Target, a DUF1652 domain-containing protein from the Pseudomonas syringae group: MYSKPDLQRILETAFSPSRCECVMAANDTFSVKLLNPESGDLQLYVTGMPLSELSTSRSIARLVLSLKEQRDLMGQMELSMKRLG

Starting nanobody (VHH): QVQLQESGGGLVQAGGSLRLSCAASGSIYLFVRLGWYRQAPGKQREFVAISVATLTDYAGSVKGRFTISRDNAKNTVYLQMNSLEPEDTAVYYCNVRESSTDYWGQGTQVTVSA

This is the structural model for those sequences.
């Protein structure tokens, strides 16, 4: 159903306003890197996810929601660490 | 329901190393937080290490000696423990969080002899 170009487009639009850099690795895994669109600062980087996770609209939606939550938690933890440190 | 199975515990001499593994029945890259905790006899369970995506943090008593890592393709979380001390003796628990729900393993015993 989904081609790799279609998956790339879906993921790139799913994380707005973050810029998504998605890489499909040779071992049937993929990675997602989310960046601040203005500064380019890294917001989230997850690697080694199996391509089978992108096989259905349901699994894609669950992944996107999880990665958004992880992005938000990363930001909260980084801010907290800077305040302590 | 996510199930977690720890392994790799055992008896080791002080100064030695162990690598703990936590095999998850679900996809670990969907968890917002992965962690290791430990509980010594008569003490409260205490934080050891956490991983949120690429960010890691450690309890001060283990920093520099322990390393949390993960392999998303294998759905496995690791704790590399180096320069072990008798004070590290405890049951070690794997923890993962999906949204607001925590999942815990049953624990693996680590015993460090002098």
């Amino acid at each position: 159903m989904y081609s790799k170009p279609d998956l790339q487009r879906i993921l790139e639009t799913a994380f707005s306003p973050s810029r998504c850099e998605c890489v499909m690795a040779a071992n049937d895994t993929f990675s997602v890197k989310l960046l601040n669109p203005e500064s380019g600062d890294l917001q989230l980087y997850v690697t080694g996810m199996p391509l089978s996770e992108l096989s259905t609209s349901r699994s894609i939606a669950r992944l996107v929601l999880s990665l958004k939550e992880q992005r938000d938690l990363m930001g909260q933890m980084e801010l907290s660490m800077k305040r302590l440190g | 329901q996510v199930q977690l199975q720890e392994s790799g515990g055992g008896l080791v001499q002080a100064g030695g190393s162990l690598r703990l593994s936590c095999a998850a029945s679900g996809s670990i890259y969907l968890f917002v937080r992965l962690g290791w905790y430990r509980q010594a006899p008569g003490k409260q369970r205490e934080f050891v290490a956490i991983s949120v995506a690429t960010l890691t943090d450690y309890a001060g008593s283990v920093k520099g000696r322990f390393t949390i890592s993960r392999d998303n393709a294998k759905n496995t979380v690791y704790l590399q423990m180096n320069s072990l001390e008798p004070e590290d003796t405890a049951v070690y628990y794997c923890n993962v969080r999906e949204s607001s729900t925590d999942y815990w393993g049953q624990g693996t015993q680590v015993t460090v002899s002098a």

The site spanned helical and strand surfaces of the target. The binder's CDR1 lay against target Met49, Pro50, Glu53 and helical residues from Arg62 to Gln70, while CDR2 met Leu73, Met74, Met77 and Met81. Framework Asn72 and Ala73 hydrogen-bonded to the backbone of target Thr47 and Gly48, and CDR3 Glu98 formed a salt bridge with target Arg62.

All structures and outcomes here are model predictions, untested by experiment. Numbering runs sequentially along each chain, without an antibody scheme. Each candidate was built from and compared with the parent, the best design up to that point.

## Candidate 1

The swap was tyrosine 29 to lysine in CDR1. Tyr29 packed against target Met49, Pro50, Glu53 and Leu63, hydrogen-bonded to Glu53, and made a backbone hydrogen bond with Gln70. Computed binding went down, and the complex could not be modelled reliably. Lysine could in principle pair with Glu53, but probably could not replace the ring's broad nonpolar contact.

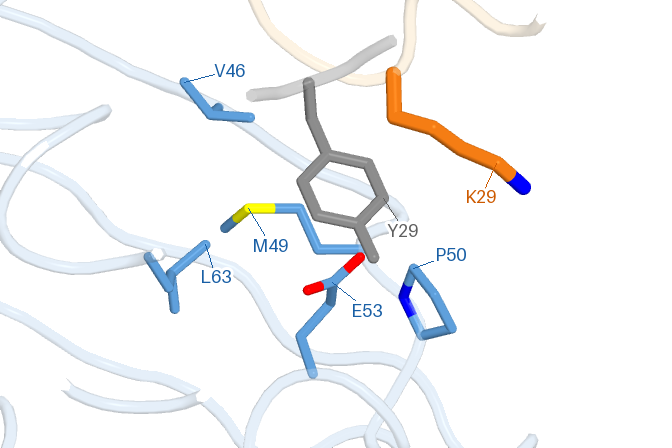
Tyrosine 29 (gray) to lysine (orange), with target Met49, Pro50, Glu53 and Leu63 (blue). Each close-up shows one of several predicted models, with close polar atoms joined by dashes; some don't hold up in repeat predictions, and the text doesn't count them.

## Candidate 2

Tyrosine 29 to phenylalanine was paired with glutamate 98 to lysine, changing the binder's partners for target Glu53 and Arg62. The pair came out behind in the prediction, with no dependable pose. Losing the hydroxyl, placing a positive charge near Arg62, or both could have been responsible.

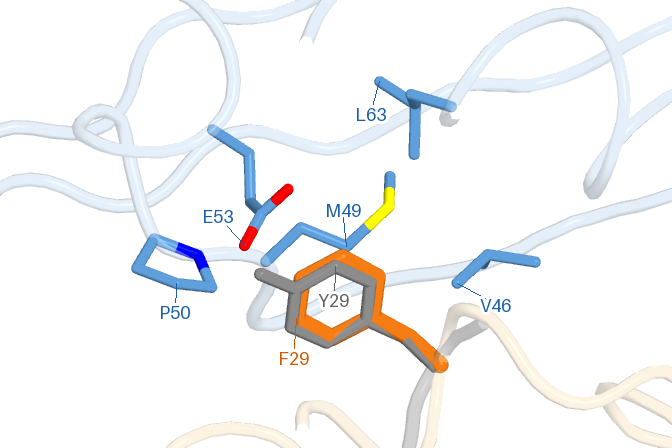
Tyrosine 29 to phenylalanine, beside target Met49, Pro50, Glu53 and Leu63.

## Candidate 3

In CDR2, alanine 53 to methionine replaced a methyl group resting on target Met74. The predicted loss was large, and the binder's placement became uncertain. There may have been too little room for a long side chain, even a hydrophobic one.

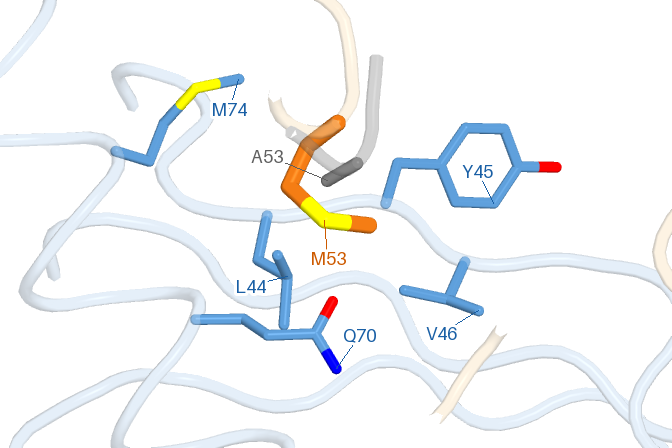
Alanine 53 to methionine, among target Leu44, Tyr45, Val46, Gln70 and Met74.

## Candidate 4

This candidate combined valine 52 to alanine with threonine 54 to glutamine. Val52 packed against target Leu73, Met74 and Met77, whereas Thr54 only grazed Tyr45 and Met74. Computed binding went up, and this became the parent.

Ala52 kept only faint contact with Met74 and Met77, but Gln54 packed against target Leu42 and Leu44 and hydrogen-bonded to the Tyr45 backbone. Binder Ala53 moved from Met74 to Leu44, Leu55 left Met77, and the Glu98 salt bridge disappeared. Glutamine's reach and amide suit an exposed strand edge, and the smaller residue 52 may have let the loop shift toward it, though neither swap was tried alone.

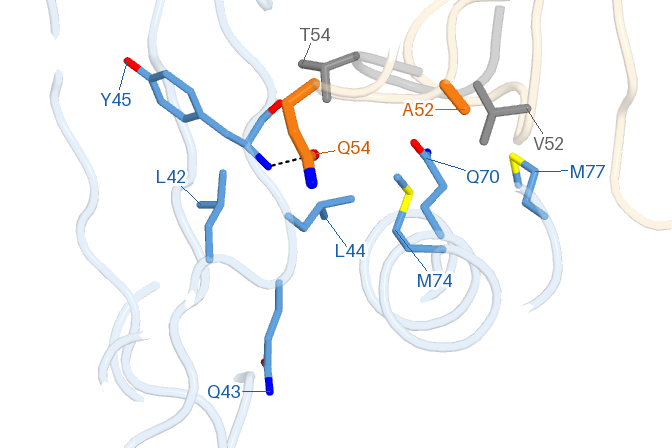
Valine 52 to alanine and threonine 54 to glutamine, with target Leu42, Leu44, Tyr45, Met74 and Met77.

## Candidate 5

Arginine 33 to tyrosine changed a CDR1 residue that just brushed target Leu84. The candidate was expected to be a weaker binder. Tyr33 did pack against target Met77 and Arg83, so the contacts did not explain the loss.

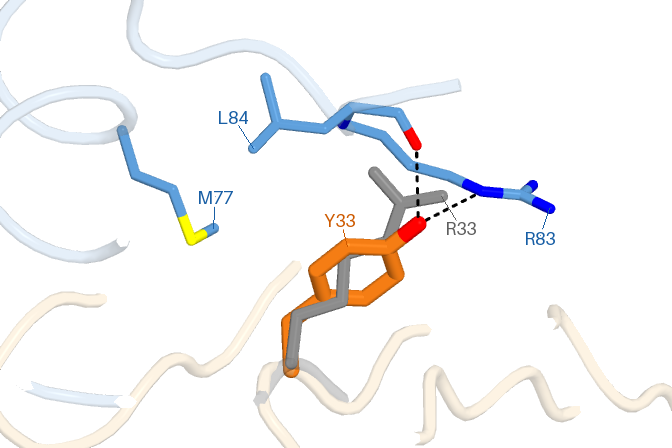
Arginine 33 to tyrosine, near target Met77, Arg83 and Leu84.

## Candidate 6

Phenylalanine 31 to arginine altered a CDR1 residue in only marginal contact with target Gln70. Computed binding fell steeply, leaving no trustworthy pose. So little direct contact was at stake that the ring may instead have been supporting the loop's shape.

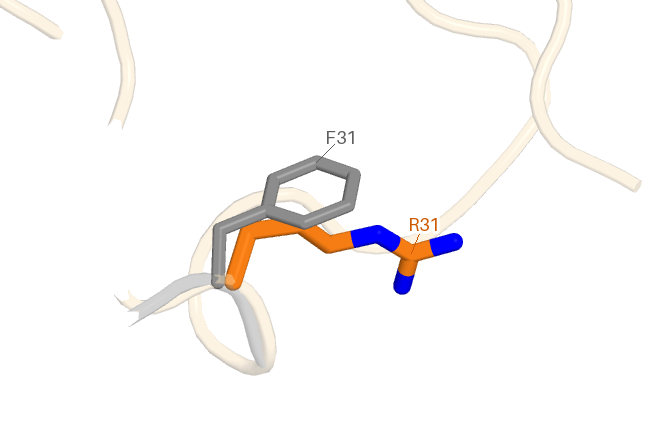
Phenylalanine 31 to arginine, with no target residue close enough to draw.

## Candidate 7

Valine 32 to leucine came with leucine 55 to isoleucine. Val32 lay against target Glu69 and Gln70, and Leu55 against Met74 and Met81. The result was a predicted loss. Leu32 added Leu73 to its contacts, while Ile55 kept Met74 and traded Met81 for Glu78. That less hydrophobic partner may have suited isoleucine poorly, but the two effects could not be separated.

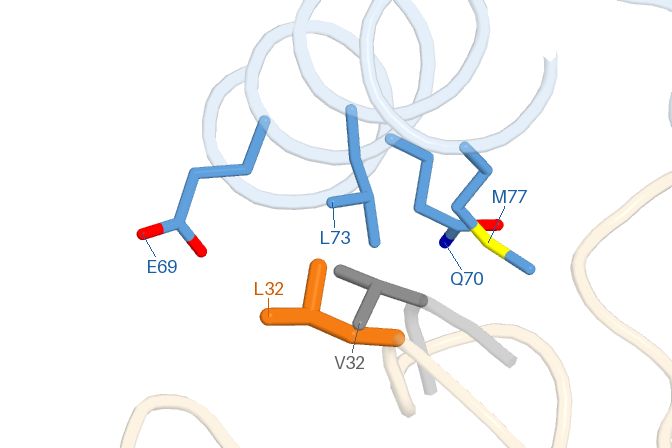
Valine 32 to leucine, with target Glu69, Gln70, Leu73 and Met77.

## Candidate 8

The swap was isoleucine 50 to methionine, at a CDR2 position without consistent target contact. It came out ahead in the prediction and was carried forward. Met50 lightly touched target Met77, and binder Leu55 regained its packing there. The flexible, unbranched side chain may have helped CDR2 settle against this hydrophobic patch.

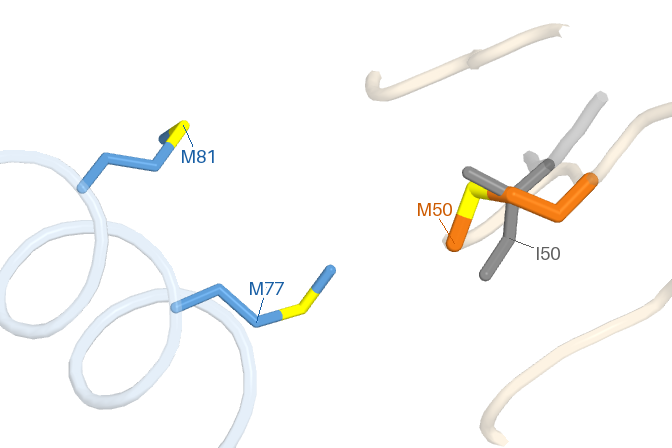
Isoleucine 50 to methionine, near target Met77 and Met81.

## Candidate 9

Phenylalanine 31 to valine put a small hydrophobic group in place of the ring that skimmed target Gln70. The candidate was expected to be a much weaker binder, and its docking was unresolved. Hydrophobicity alone apparently did not suffice here.

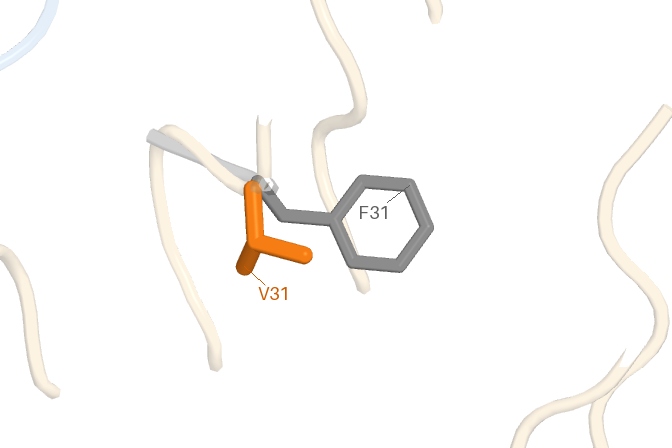
Phenylalanine 31 to valine, overlaid on the parent's pose, with no target residue near enough to show.

## Candidate 10

Phenylalanine 31 to glutamate introduced an acid at the same glancing contact with target Gln70. It came out far behind in the prediction, without a reliable pose. A flexible, charged chain probably could not provide the ring's support.

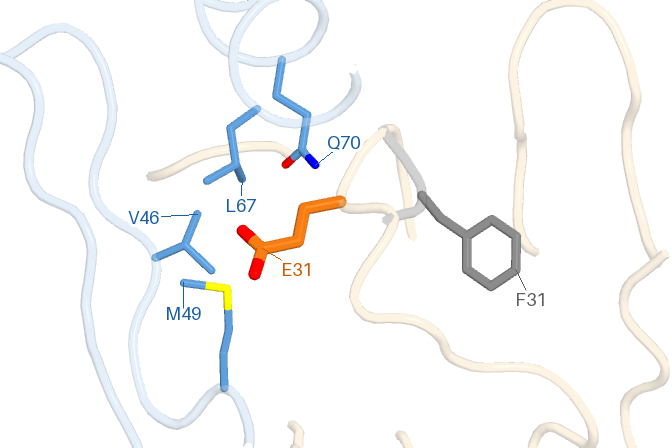
Phenylalanine 31 to glutamate, overlaid on the parent's pose, with target Val46, Met49, Leu67 and Gln70.

## Candidate 11

Tyrosine 29 to arginine accompanied glutamate 98 to aspartate. Tyr29 still occupied the patch around target Met49 and Glu53, while Glu98 had no lasting contact. Computed binding dropped sharply, and no convincing arrangement emerged. The lost tyrosine was the likelier cause, given its extensive packing and the earlier result with lysine.

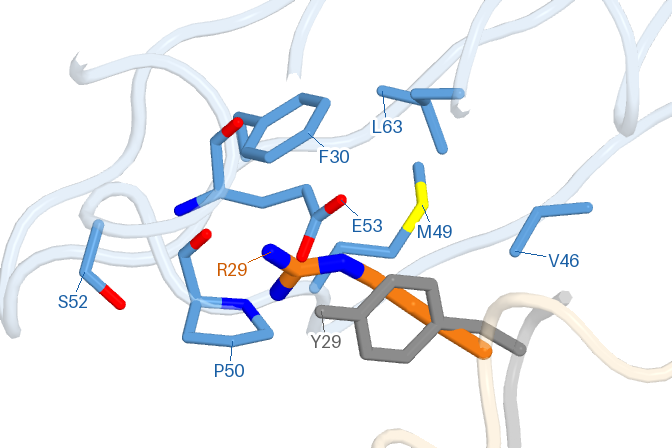
Tyrosine 29 to arginine, overlaid on the parent's pose, with target Met49, Pro50, Glu53 and Leu63.

## Candidate 12

The swaps were tyrosine 29 to aspartate and leucine 30 to aspartate. Next to Tyr29 and its patch, Leu30 packed against target Arg62, Leu63 and Ser66, with a backbone hydrogen bond to Ser66. A large predicted loss followed, and the pose was uncertain. Two short acids would cover Leu63 poorly, and Asp29 might also have repelled Glu53.

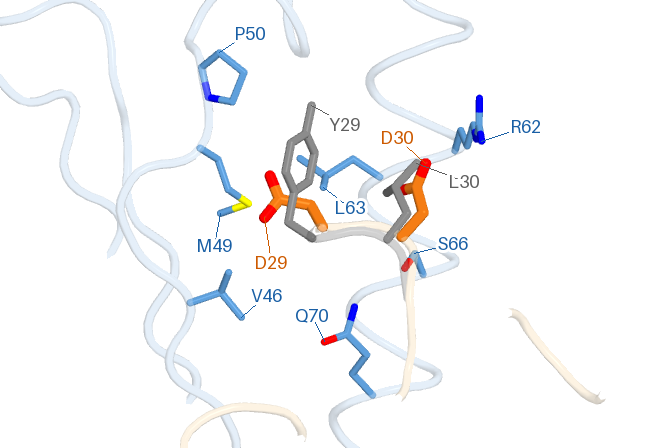
Tyrosine 29 and leucine 30 to aspartate, overlaid on the parent's pose, with target Met49, Arg62, Leu63 and Ser66.

## Candidate 13

Alanine 53 to arginine changed a residue now resting on target Leu44. The candidate fell far behind in the prediction and could not be placed with confidence. Arginine and methionine differ in charge but share length, which suggested crowding.

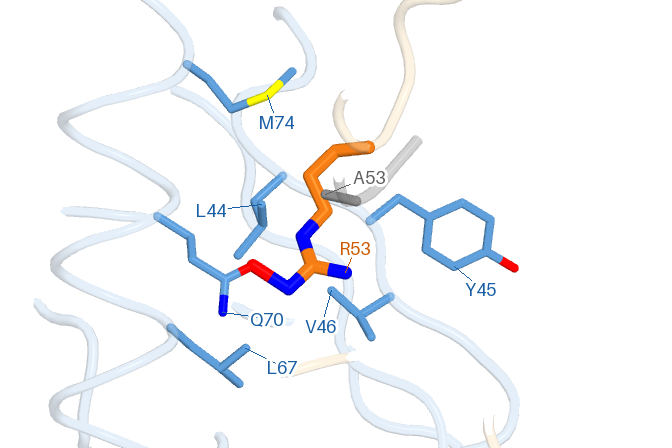
Alanine 53 to arginine, among target Leu44, Val46, Leu67, Gln70 and Met74.

## Candidate 14

In CDR3, glutamate 98 to aspartate was combined with serine 99 to threonine. Glu98 had no persistent partner, and Ser99 hydrogen-bonded to target Glu69. This gave a predicted gain and became the parent.

Asp98 stayed clear of the target, while Thr99 packed against Glu69 in place of the hydrogen bond. Binder Gln54 gained target Met74, Val32 lost Glu69, and Leu55 lost Met77. Threonine's extra methyl may have fitted against the glutamate's carbon chain, but the gain belonged to the pair.

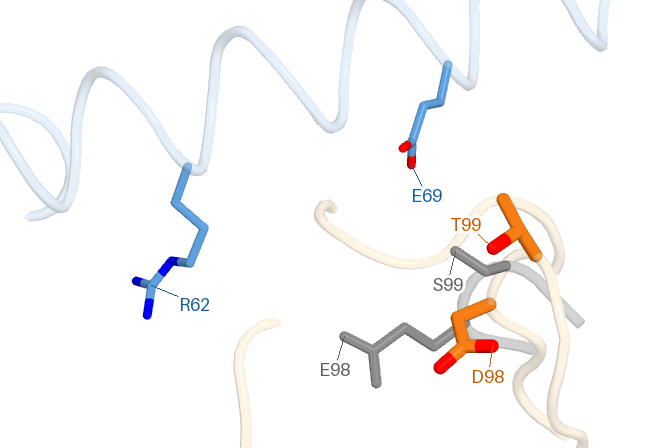
Glutamate 98 to aspartate and serine 99 to threonine, with target Arg62 and Glu69.

## Candidate 15

Leucine 30 to glycine removed the side chain lying on target Arg62 and Leu63, beside a backbone hydrogen bond to Ser66. Computed binding went far down, with no well-defined complex. Glycine could still offer the backbone bond, so the loss probably reflected missing nonpolar packing or a looser loop.

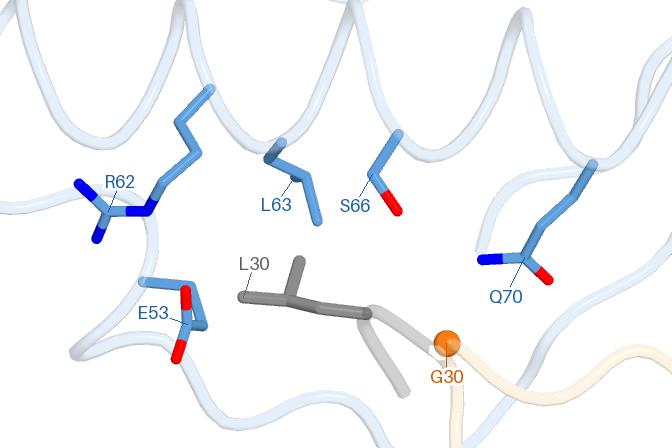
Leucine 30 to glycine, with target Arg62, Leu63 and Ser66.

## Candidate 16

Phenylalanine 31 to glutamine came with leucine 55 to methionine. Phe31 grazed target Gln70, and Leu55 packed against Met74. The predicted loss was large.

Gln31 kept the faint contact and Met55 added Met77, but binder Val32, Ala53 and Gln54 lost their packing against target Gln70, Leu44 and Leu42, respectively. These wider changes fitted a structural role for Phe31, although Met55 could have contributed.

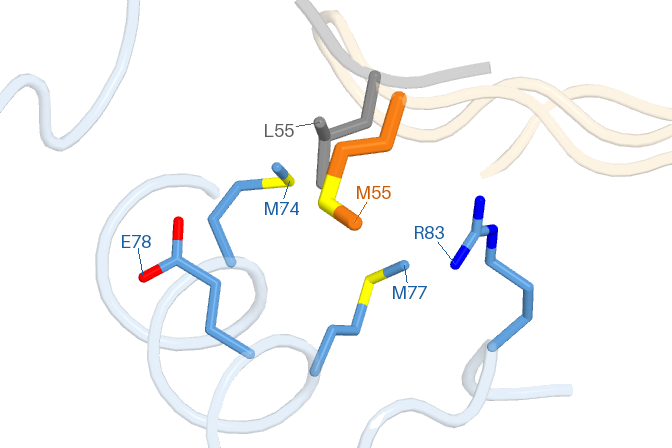
Leucine 55 to methionine, with target Met74, Met77, Glu78 and Arg83.

## Candidate 17

Phenylalanine 31 to aspartate set a short acid where the ring brushed target Gln70. A much weaker binder was predicted, with no credible pose. Like the other replacements here, aspartate lacked the aromatic bulk that may have organized CDR1.

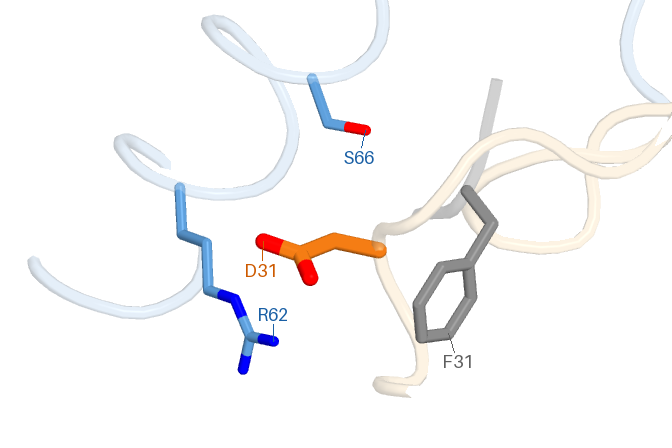
Phenylalanine 31 to aspartate, with target Arg62 and Ser66.

## The resulting design and the site's preferences

Candidate 14 was the best overall, far ahead of the start in the prediction and with a confidently modelled interface. It carried Met50, Ala52, Gln54, Asp98 and Thr99.

Final sequence: QVQLQESGGGLVQAGGSLRLSCAASGSIYLFVRLGWYRQAPGKQREFVAMSAAQLTDYAGSVKGRFTISRDNAKNTVYLQMNSLEPEDTAVYYCNVRDTSTDYWGQGTQVTVSA

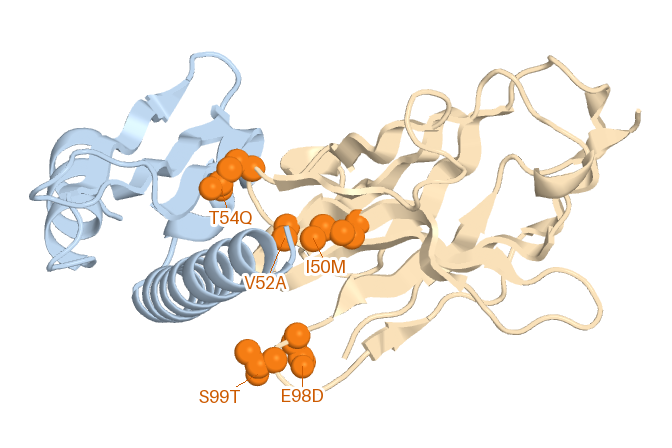
The final complex, with the target pale blue, the binder pale orange and the changed side chains as orange spheres.

The predictions favored keeping CDR1 intact: Tyr29 with its ring on target Met49, Pro50 and Leu63 and its hydroxyl available to Glu53, Leu30 on Arg62 and Leu63, and Val32 on Gln70 and Leu73. They also favored Phe31 despite its minimal contact, though no other aromatic residue was tried there.

In CDR2, they favored a small residue at 53 against target Leu44, flexible Met50, and Ala52 together with Gln54, whose length and polar tip suited Leu42, Leu44 and the Tyr45 backbone. Hydrophobic Leu55 covered target Met74. Framework Asn72 and Ala73 retained their bonds to the target strand and were never varied. In CDR3, Thr99 against target Glu69 was favored alongside Asp98, with no salt bridge to Arg62 needed.

The predictions argued against charge at binder position 29, stripping the side chain from 30, losing the ring at 31 and placing long side chains at 53. Added packing, as with Tyr33, did not by itself raise computed binding.